How can a nanobody grip a helical surface where oily side chains sit beside charged and polar ones? It has to cover the former while leaving the latter with water or a hydrogen-bonding partner. That is the problem posed by this site on ribonuclease VapC32 from Mycobacterium tuberculosis. All structures and outcomes here are computed predictions, and real binding may differ.

Target sequence: MILVDTSVWIEHLRAADARLVELLGDDEAGCHPLVIEELALGSIKQRDVVLDLLANLYQFPVVTHDEVLRLVGRRRLWGRGLGAVDANLLGSVALVGGARLWTRDKRLKAACAESGVALAEEVS

Starting nanobody: QLQLVESGGGLVQAGGSMRLSCAASGTSSGIAFGWHRQAPGKQRELVAKISGGIIYYDDSVKGRFTISRDNTKNTVYLQMNSLKVEDTAVYYCAAVTLANVNKTYWGQGTQVTVSS

Predicted complex (target, then binder):
């Protein structure tokens, strides 16, 4: 199961991403409640249908406020340009065995490596 | 690509019932289904749609038609009860996918004829 982050969804919704199409076909693409919230703030064609379809994918667990703060402190995630959603995604992937994160953000990738969170392979 | 095949159409008396089926072939998670119809000389109109937890019906069919889906068979159904002559049309299955949100996939259509 691969957690697909907001920036990957945004680009896919503008122009279909062949790798994401393959993951969707294999039922390997997962979503997250906070990613849906970020996407909902943007301009989306067929908005109600798209948001509902995203909600029907496998949903990664949302990490609690206190657990995110403890994670940020323990892994020294502060001061690196990470957003609050990024920190939650990092914690969320760690809760699901065999899960990987797909992100284009170099800072989130570095944080994943330091936290032992597996990243999805980006090479075609 | 996603392919849609409708079945279940035909001739039925007014007041009768009919069930349409639409099987989606191809692999994709994140599919929303709809039924549209086109009467002779009229534009195609949305009848019902289902996407995840959201169901919509056109006012002309509310209480008479029921859309449902079987995710294990990737199949959508339209149960049509209390049929009227005005329901006579070609019925089309439609789908929208997360794989390509800018494309609507269409079946070939199935004729429903309601006789008085």
């Amino acid at each position: 199961m691969i957690l697909v982050d907001t920036s990957v969804w945004i680009e896919h919704l503008r122009a279909a991403d062949a790798r994401l199409v393959e993951l969707l076909g294999d039922d390997e693409a997962g979503c997250h409640p906070l990613v849906i919230e970020e996407l909902a703030l943007g301009s989306i064609k067929q908005r109600d249908v798209v948001l509902d379809l995203l909600a029907n994918l496998y949903q990664f667990p949302v990490v609690t406020h206190d657990e995110v703060l403890r994670l940020v402190g323990r892994r020294r995630l502060w001061g690196r340009g990470l957003g609050a959603v990024d920190a939650n995604l990092l914690g969320s992937v760690a809760l699901v065995g065999g899960a990987r994160l797909w992100t284009r953000d170099k800072r989130l990738k570095a944080a994943c490596a330091e936290s032992g969170v597996a990243l999805a392979e980006e090479v075609s | 690509q996603l392919q849609l095949v409708e079945s279940g159409g035909g001739l039925v008396q007014a007041g009768g019932s009919m069930r349409l089926s639409c099987a989606a072939s191809g692999t994709s998670s994140g599919i929303a289904f709809g039924w549209h119809r086109q009467a002779p000389g009229k534009q195609r109109e949305l009848v019902a749609k289902i996407s995840g937890g959201i169901i919509y019906y056109d006012d002309s069919v509310k209480g008479r038609f029921t859309i449902s889906r079987d995710n294990t068979k990737n199949t959508v159904y339209l149960q049509m009860n209390s049929l009227k002559v005005e329901d006579t049309a070609v019925y089309y299955c439609a789908a929208v996918t997360l794989a390509n949100v800018n494309k609507t996939y269409w079946g070939q259509g199935t004729q429903v004829t309601v006789s008085s």

Residues are numbered sequentially along each chain, without an antibody scheme. Initially, the binder's CDR1 loop meets target Leu24 and Leu53, CDR2 gathers around target Asp52, and CDR3 lies across a largely hydrophobic patch. Each round is compared with the baseline, the best design so far.

What does G53S do in CDR2?

Result: Predicted affinity increases, and G53S enters the baseline. The glycine only grazes target Asp52 and Asn56, whereas serine hydrogen-bonds to Asp52 through both backbone and side chain. A small hydroxyl probably suits this carboxylate. Binder Asn102 also gains a hydrogen bond to the backbone of target Leu13.

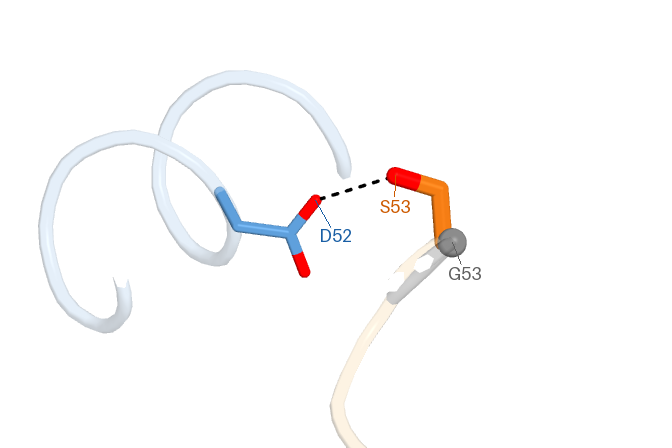
G53S beside target Asp52, with the old side chain in gray, the new in orange and target residues in blue. In every panel, a dashed line is a polar contact in that particular model; a bond that most other predictions lack is treated as absent in the text.

How does F33M fare in CDR1?

Result: It underperforms in silico and is dropped. Neither residue makes lasting contact with the target, yet binder Asn102 loses its bond to target Leu13. The effect may be indirect, with the phenylalanine ring supporting the binder's loops.

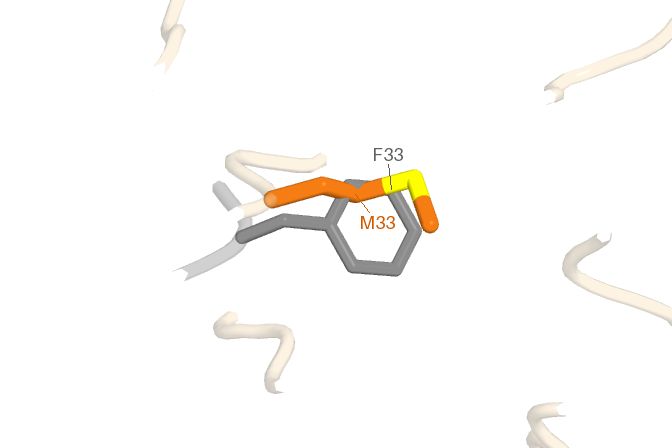
F33M, with no target residue near enough to draw.

What happens with L98R in CDR3?

Result: Predicted affinity decreases sharply, so leucine stays. Binder Leu98 nestles among target Leu24, Leu53, Leu54 and Leu57. Arginine adds a hydrogen bond to the Leu53 backbone but loses Leu54, and placing a charge among these leucines probably costs more than that bond repays.

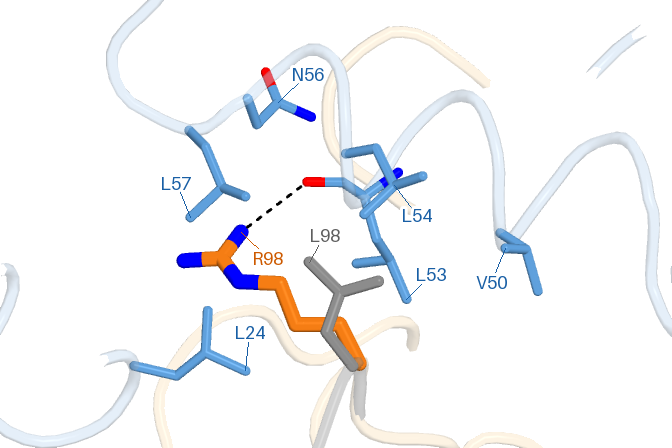
L98R among target Leu24, Leu53, Leu54 and Leu57.

What comes of adding a methyl group to CDR2 with G52A?

Result: Predicted affinity is essentially unchanged, and the baseline stands. Alanine preserves glycine's backbone hydrogen bond to target Asp52 and reaches target Asn56, while binder Lys49 forms a salt bridge with target Asp48. These additions bring no evident advantage.

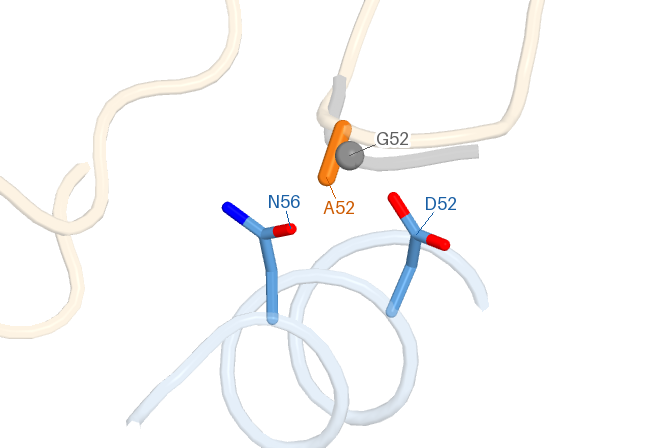
G52A beside target Asp52 and Asn56.

How does S29G/V101P, spanning CDR1 and CDR3, compare?

Result: The pair performs about as well as the baseline in silico and is not kept. Binder Gly29 lacks serine's side-chain hydrogen bond to target Leu24 but retains the bond between their backbones. Binder Pro101 exchanges valine's contact with target Val50 for His12, still engaging target Leu13 and Gln46. The surviving contacts may account for the tolerance.

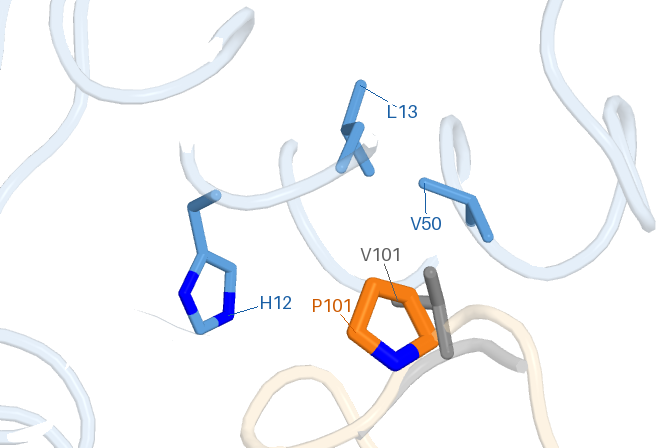
V101P with target His12, Leu13 and Val50.

What follows from G30I/S51L in CDR1 and CDR2?

Result: The calculation strongly disfavors the pair, which is discarded. In the baseline, binder Gly30 skims target Leu53 and binder Ser51 hydrogen-bonds to target Asp52. The variant cannot be placed reliably, so its contacts are unknown. Leucine has no hydroxyl to offer the aspartate, but either substitution could be responsible.

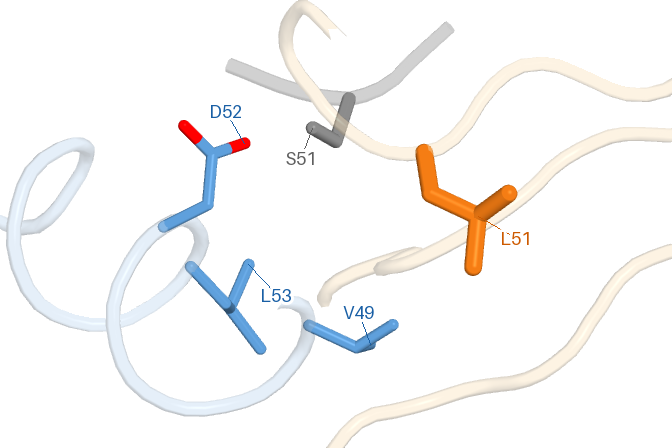
S51L with target Val49, Asp52 and Leu53.

What does V96W do in CDR3?

Result: This design is predicted to bind more weakly and is set aside. Valine rests against target Gln46 and Val49, while tryptophan only brushes target Gln46 and Leu53. Binder Asn102 also loses its bond to target Leu13. The broad ring seems unable to settle where the compact side chain fits.

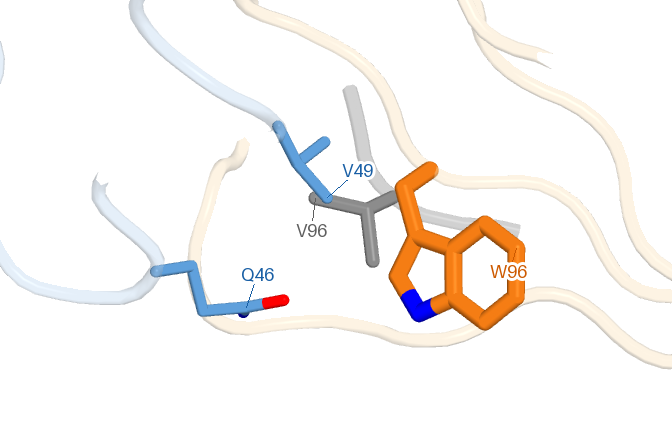
V96W beside target Gln46 and Val49.

How does CDR1 respond to T27N/S29I?

Result: Predicted affinity holds roughly level, and neither substitution is retained. Binder residue 27 gives up a faint contact with target Gly25, and binder Ile29 leans on target Asp27 in place of serine's hydrogen bonds to target Leu24. Those bonds appear replaceable.

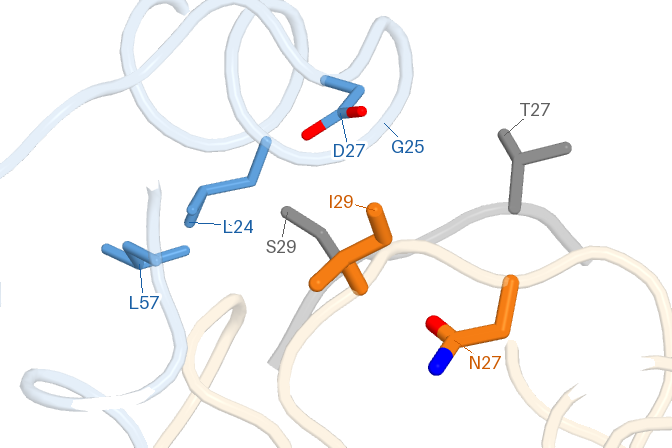
T27N/S29I near target Leu24, Gly25, Asp27 and Leu57.

What about S51N/G52N in CDR2?

Result: It underperforms badly in silico, leaving the baseline intact. Binder Asn51 touches target Asp52 and binder Asn52 touches target Asn56, but the hydrogen bonds that serine and glycine make to Asp52 are gone. Polarity alone is apparently insufficient, perhaps because larger residues upset the geometry, though this round cannot separate their effects.

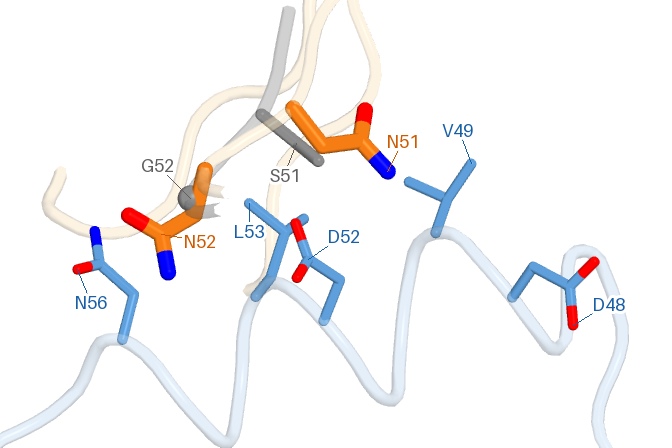
S51N/G52N with target Asp48, Val49, Asp52, Leu53 and Asn56.

How does L98I, an exchange of isomers in CDR3, turn out?

Result: Predicted affinity decreases, and leucine remains. Isoleucine picks up target Trp9 and Val50 but loses Leu57, and binder Gly52 loses its bond to target Asp52. Since both isomers are hydrophobic, the position of the branch probably matters.

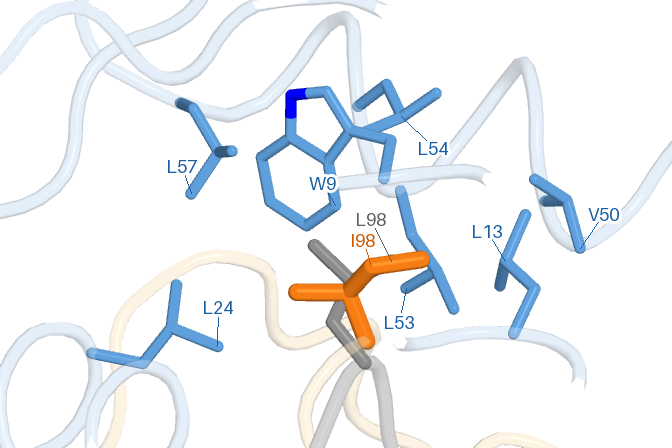
L98I among target Trp9, Leu24, Val50, Leu53, Leu54 and Leu57.

What does G52A/V96I do across CDR2 and CDR3?

Result: The pair is favored by the calculation, and both substitutions join G53S in the baseline. Binder Ala52 again adds contact with target Asn56, while binder Lys49 forms a salt bridge with target Asp48 and binder Ile54 settles against that aspartate. Binder Ile96 keeps valine's contact with target Gln46 but loses Val49. Because G52A alone is neutral, the gain seems to require V96I, alone or in combination, although the isoleucine's own contacts do not show why.

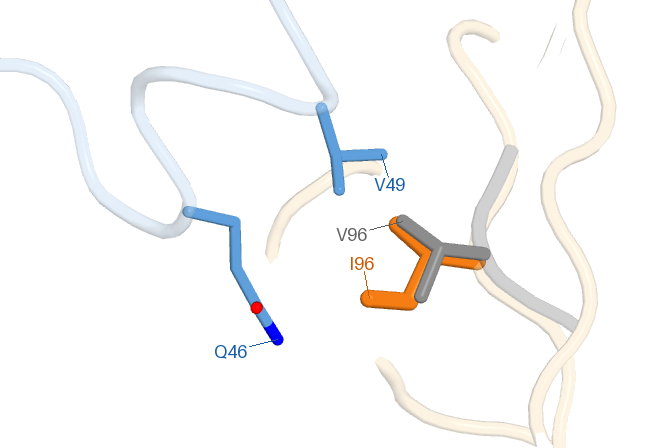
V96I beside target Gln46 and Val49.

What is the effect of L98V in CDR3?

Result: The design is predicted to bind far more weakly and is dropped. Valine retains target Leu24, Leu53 and Leu54 but seems too short to reach Leu57. The salt bridge from binder Lys49 to target Asp48 also disappears, suggesting a wider shift in fit.

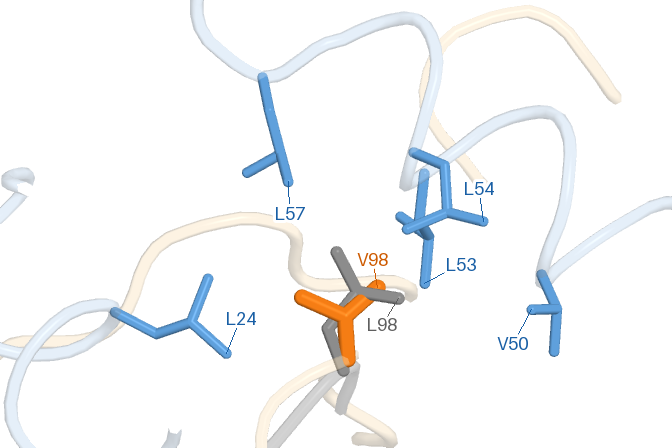
L98V among target Leu24, Val50, Leu53, Leu54 and Leu57.

How does I54T/N102D fare in CDR2 and CDR3?

Result: It is disfavored by the calculation and not adopted. Binder Thr54 hydrogen-bonds to target Asp52, replacing isoleucine's packing against target Asp48 and Asp52. Binder Asp102 pairs with target Lys45 but lacks the amide that donates hydrogen bonds to the backbone of target Leu13 and Arg14. Binder Lys49 loses its salt bridge too. The losses presumably outweigh the gains, though neither substitution is tested alone.

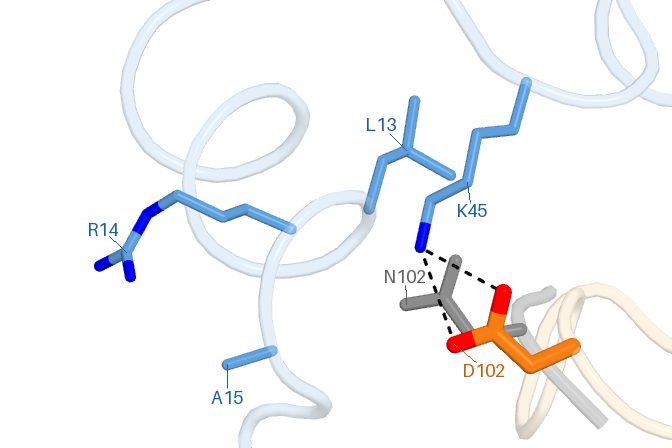
N102D near target Leu13, Arg14, Ala15 and Lys45.

What does L98M bring to CDR3?

Result: Predicted affinity decreases, so the baseline keeps leucine. Methionine reaches target Trp9 but lets go of Leu57, and binder Ile96 loses contact with target Gln46. An unbranched, flexible chain may fill this patch less snugly.

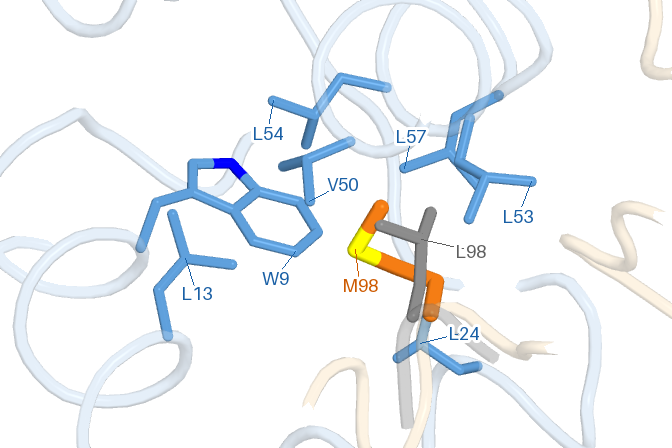
L98M among target Trp9, Leu24, Leu53, Leu54 and Leu57.

How does I54L compare in CDR2?

Result: The calculation has no clear preference, and isoleucine stays. Both side chains lie against target Asp48 and Asp52, so branching seems to matter little here.

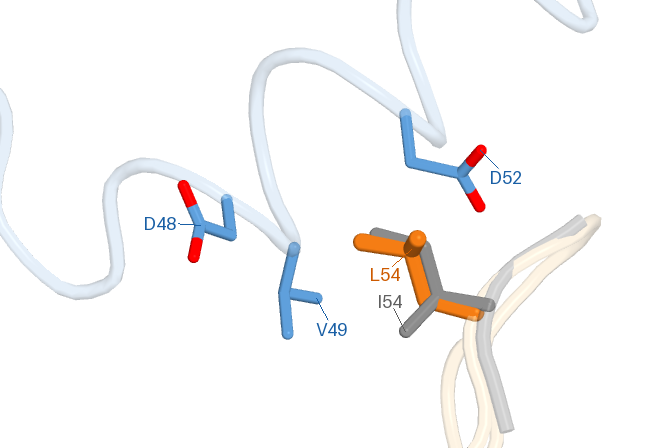
I54L with target Asp48, Val49 and Asp52.

What happens with G30N in CDR1?

Result: The design is predicted to bind more tightly and becomes the baseline. Glycine lightly touches target Leu53, and asparagine extends that glancing contact to target Leu24 and Leu57, while binder Ser29 loses its backbone bond to Leu24. These contacts do not readily explain the gain.

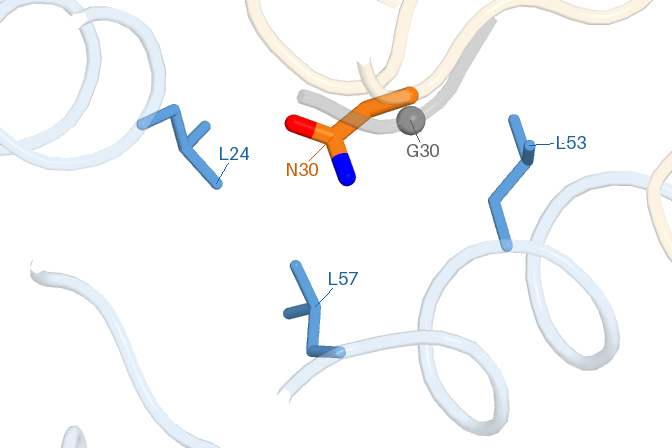
G30N near target Leu24, Leu53 and Leu57.

What does L98Q do in CDR3?

Result: It is heavily disfavored by the calculation and discarded. Glutamine hydrogen-bonds to the backbone of target Leu53 and still meets Leu57, but forfeits leucine's packing with target Trp9, Leu24, Leu53 and Leu54, along with its backbone bond to target His12. A polar amide is probably a poor match for such oily surroundings.

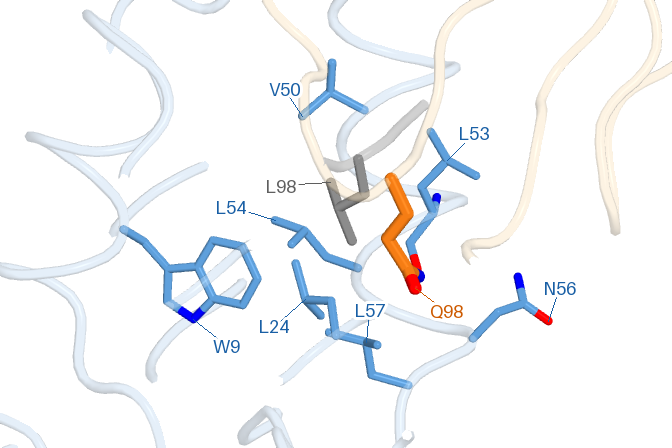
L98Q among target Trp9, Leu24, Leu53, Leu54 and Leu57.

How does L98V fare now that the baseline carries G30N?

Result: Predicted affinity again decreases steeply, and leucine is retained. Valine once more misses target Leu57, and binder Ile96 parts from target Gln46. New hydrogen bonds from binder Asn30 to target Asn56 and the Leu53 backbone evidently do not compensate.

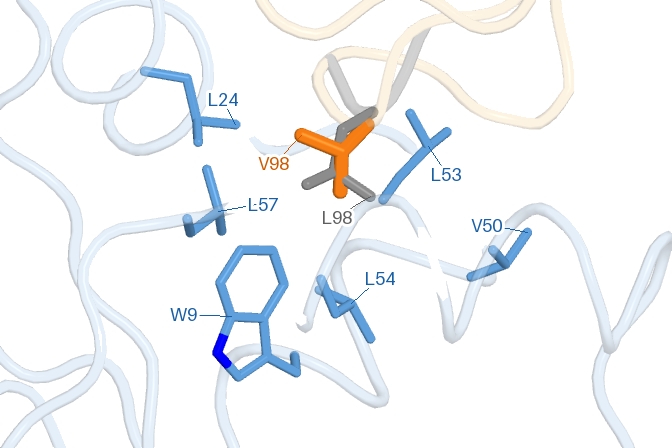
L98V among target Trp9, Leu24, Leu53, Leu54 and Leu57.

Which design comes out best overall? The nanobody carrying G30N/G52A/G53S/V96I far outperforms the start in silico, and its interface is predicted with confidence.

Final sequence: QLQLVESGGGLVQAGGSMRLSCAASGTSSNIAFGWHRQAPGKQRELVAKISASIIYYDDSVKGRFTISRDNTKNTVYLQMNSLKVEDTAVYYCAAITLANVNKTYWGQGTQVTVSS

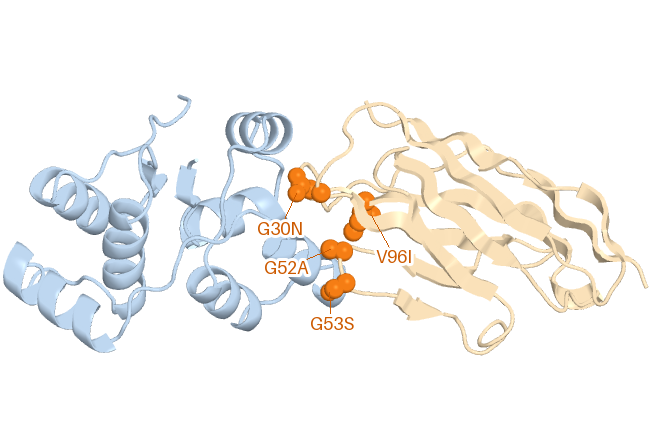
The final complex, with the target in pale blue, the binder in pale orange and side chains that differ from the start as orange spheres.

What does this target want from a binder?

The predictions favor leucine at binder position 98, set among target Trp9, Leu24, Leu53, Leu54 and Leu57, with its backbone bonded to target His12. Of the residues tried, only leucine contacts both Leu54 and Leu57. Nearby, the favored design places aliphatic Ile96 against target Gln46 and Val49, and offers its Asn102 amide to the backbone of target Leu13 and Arg14.

At the acidic patch, the predictions favor small CDR2 residues, with binder Ser51, Ser53 and the Ala52 backbone hydrogen-bonding to target Asp52. Binder Lys49 pairs with target Asp48, and either isoleucine or leucine serves at binder position 54. In CDR1, asparagine is preferred to glycine at position 30, while positions 27 and 29 appear tolerant.

The calculations argue most clearly against charged, polar or shorter side chains at binder position 98, and less strongly against isoleucine or methionine there. They also disfavor tryptophan at 96, methionine at 33, the tested pairs that enlarge Ser51, and I54T/N102D, despite the new polar contacts that pair offers.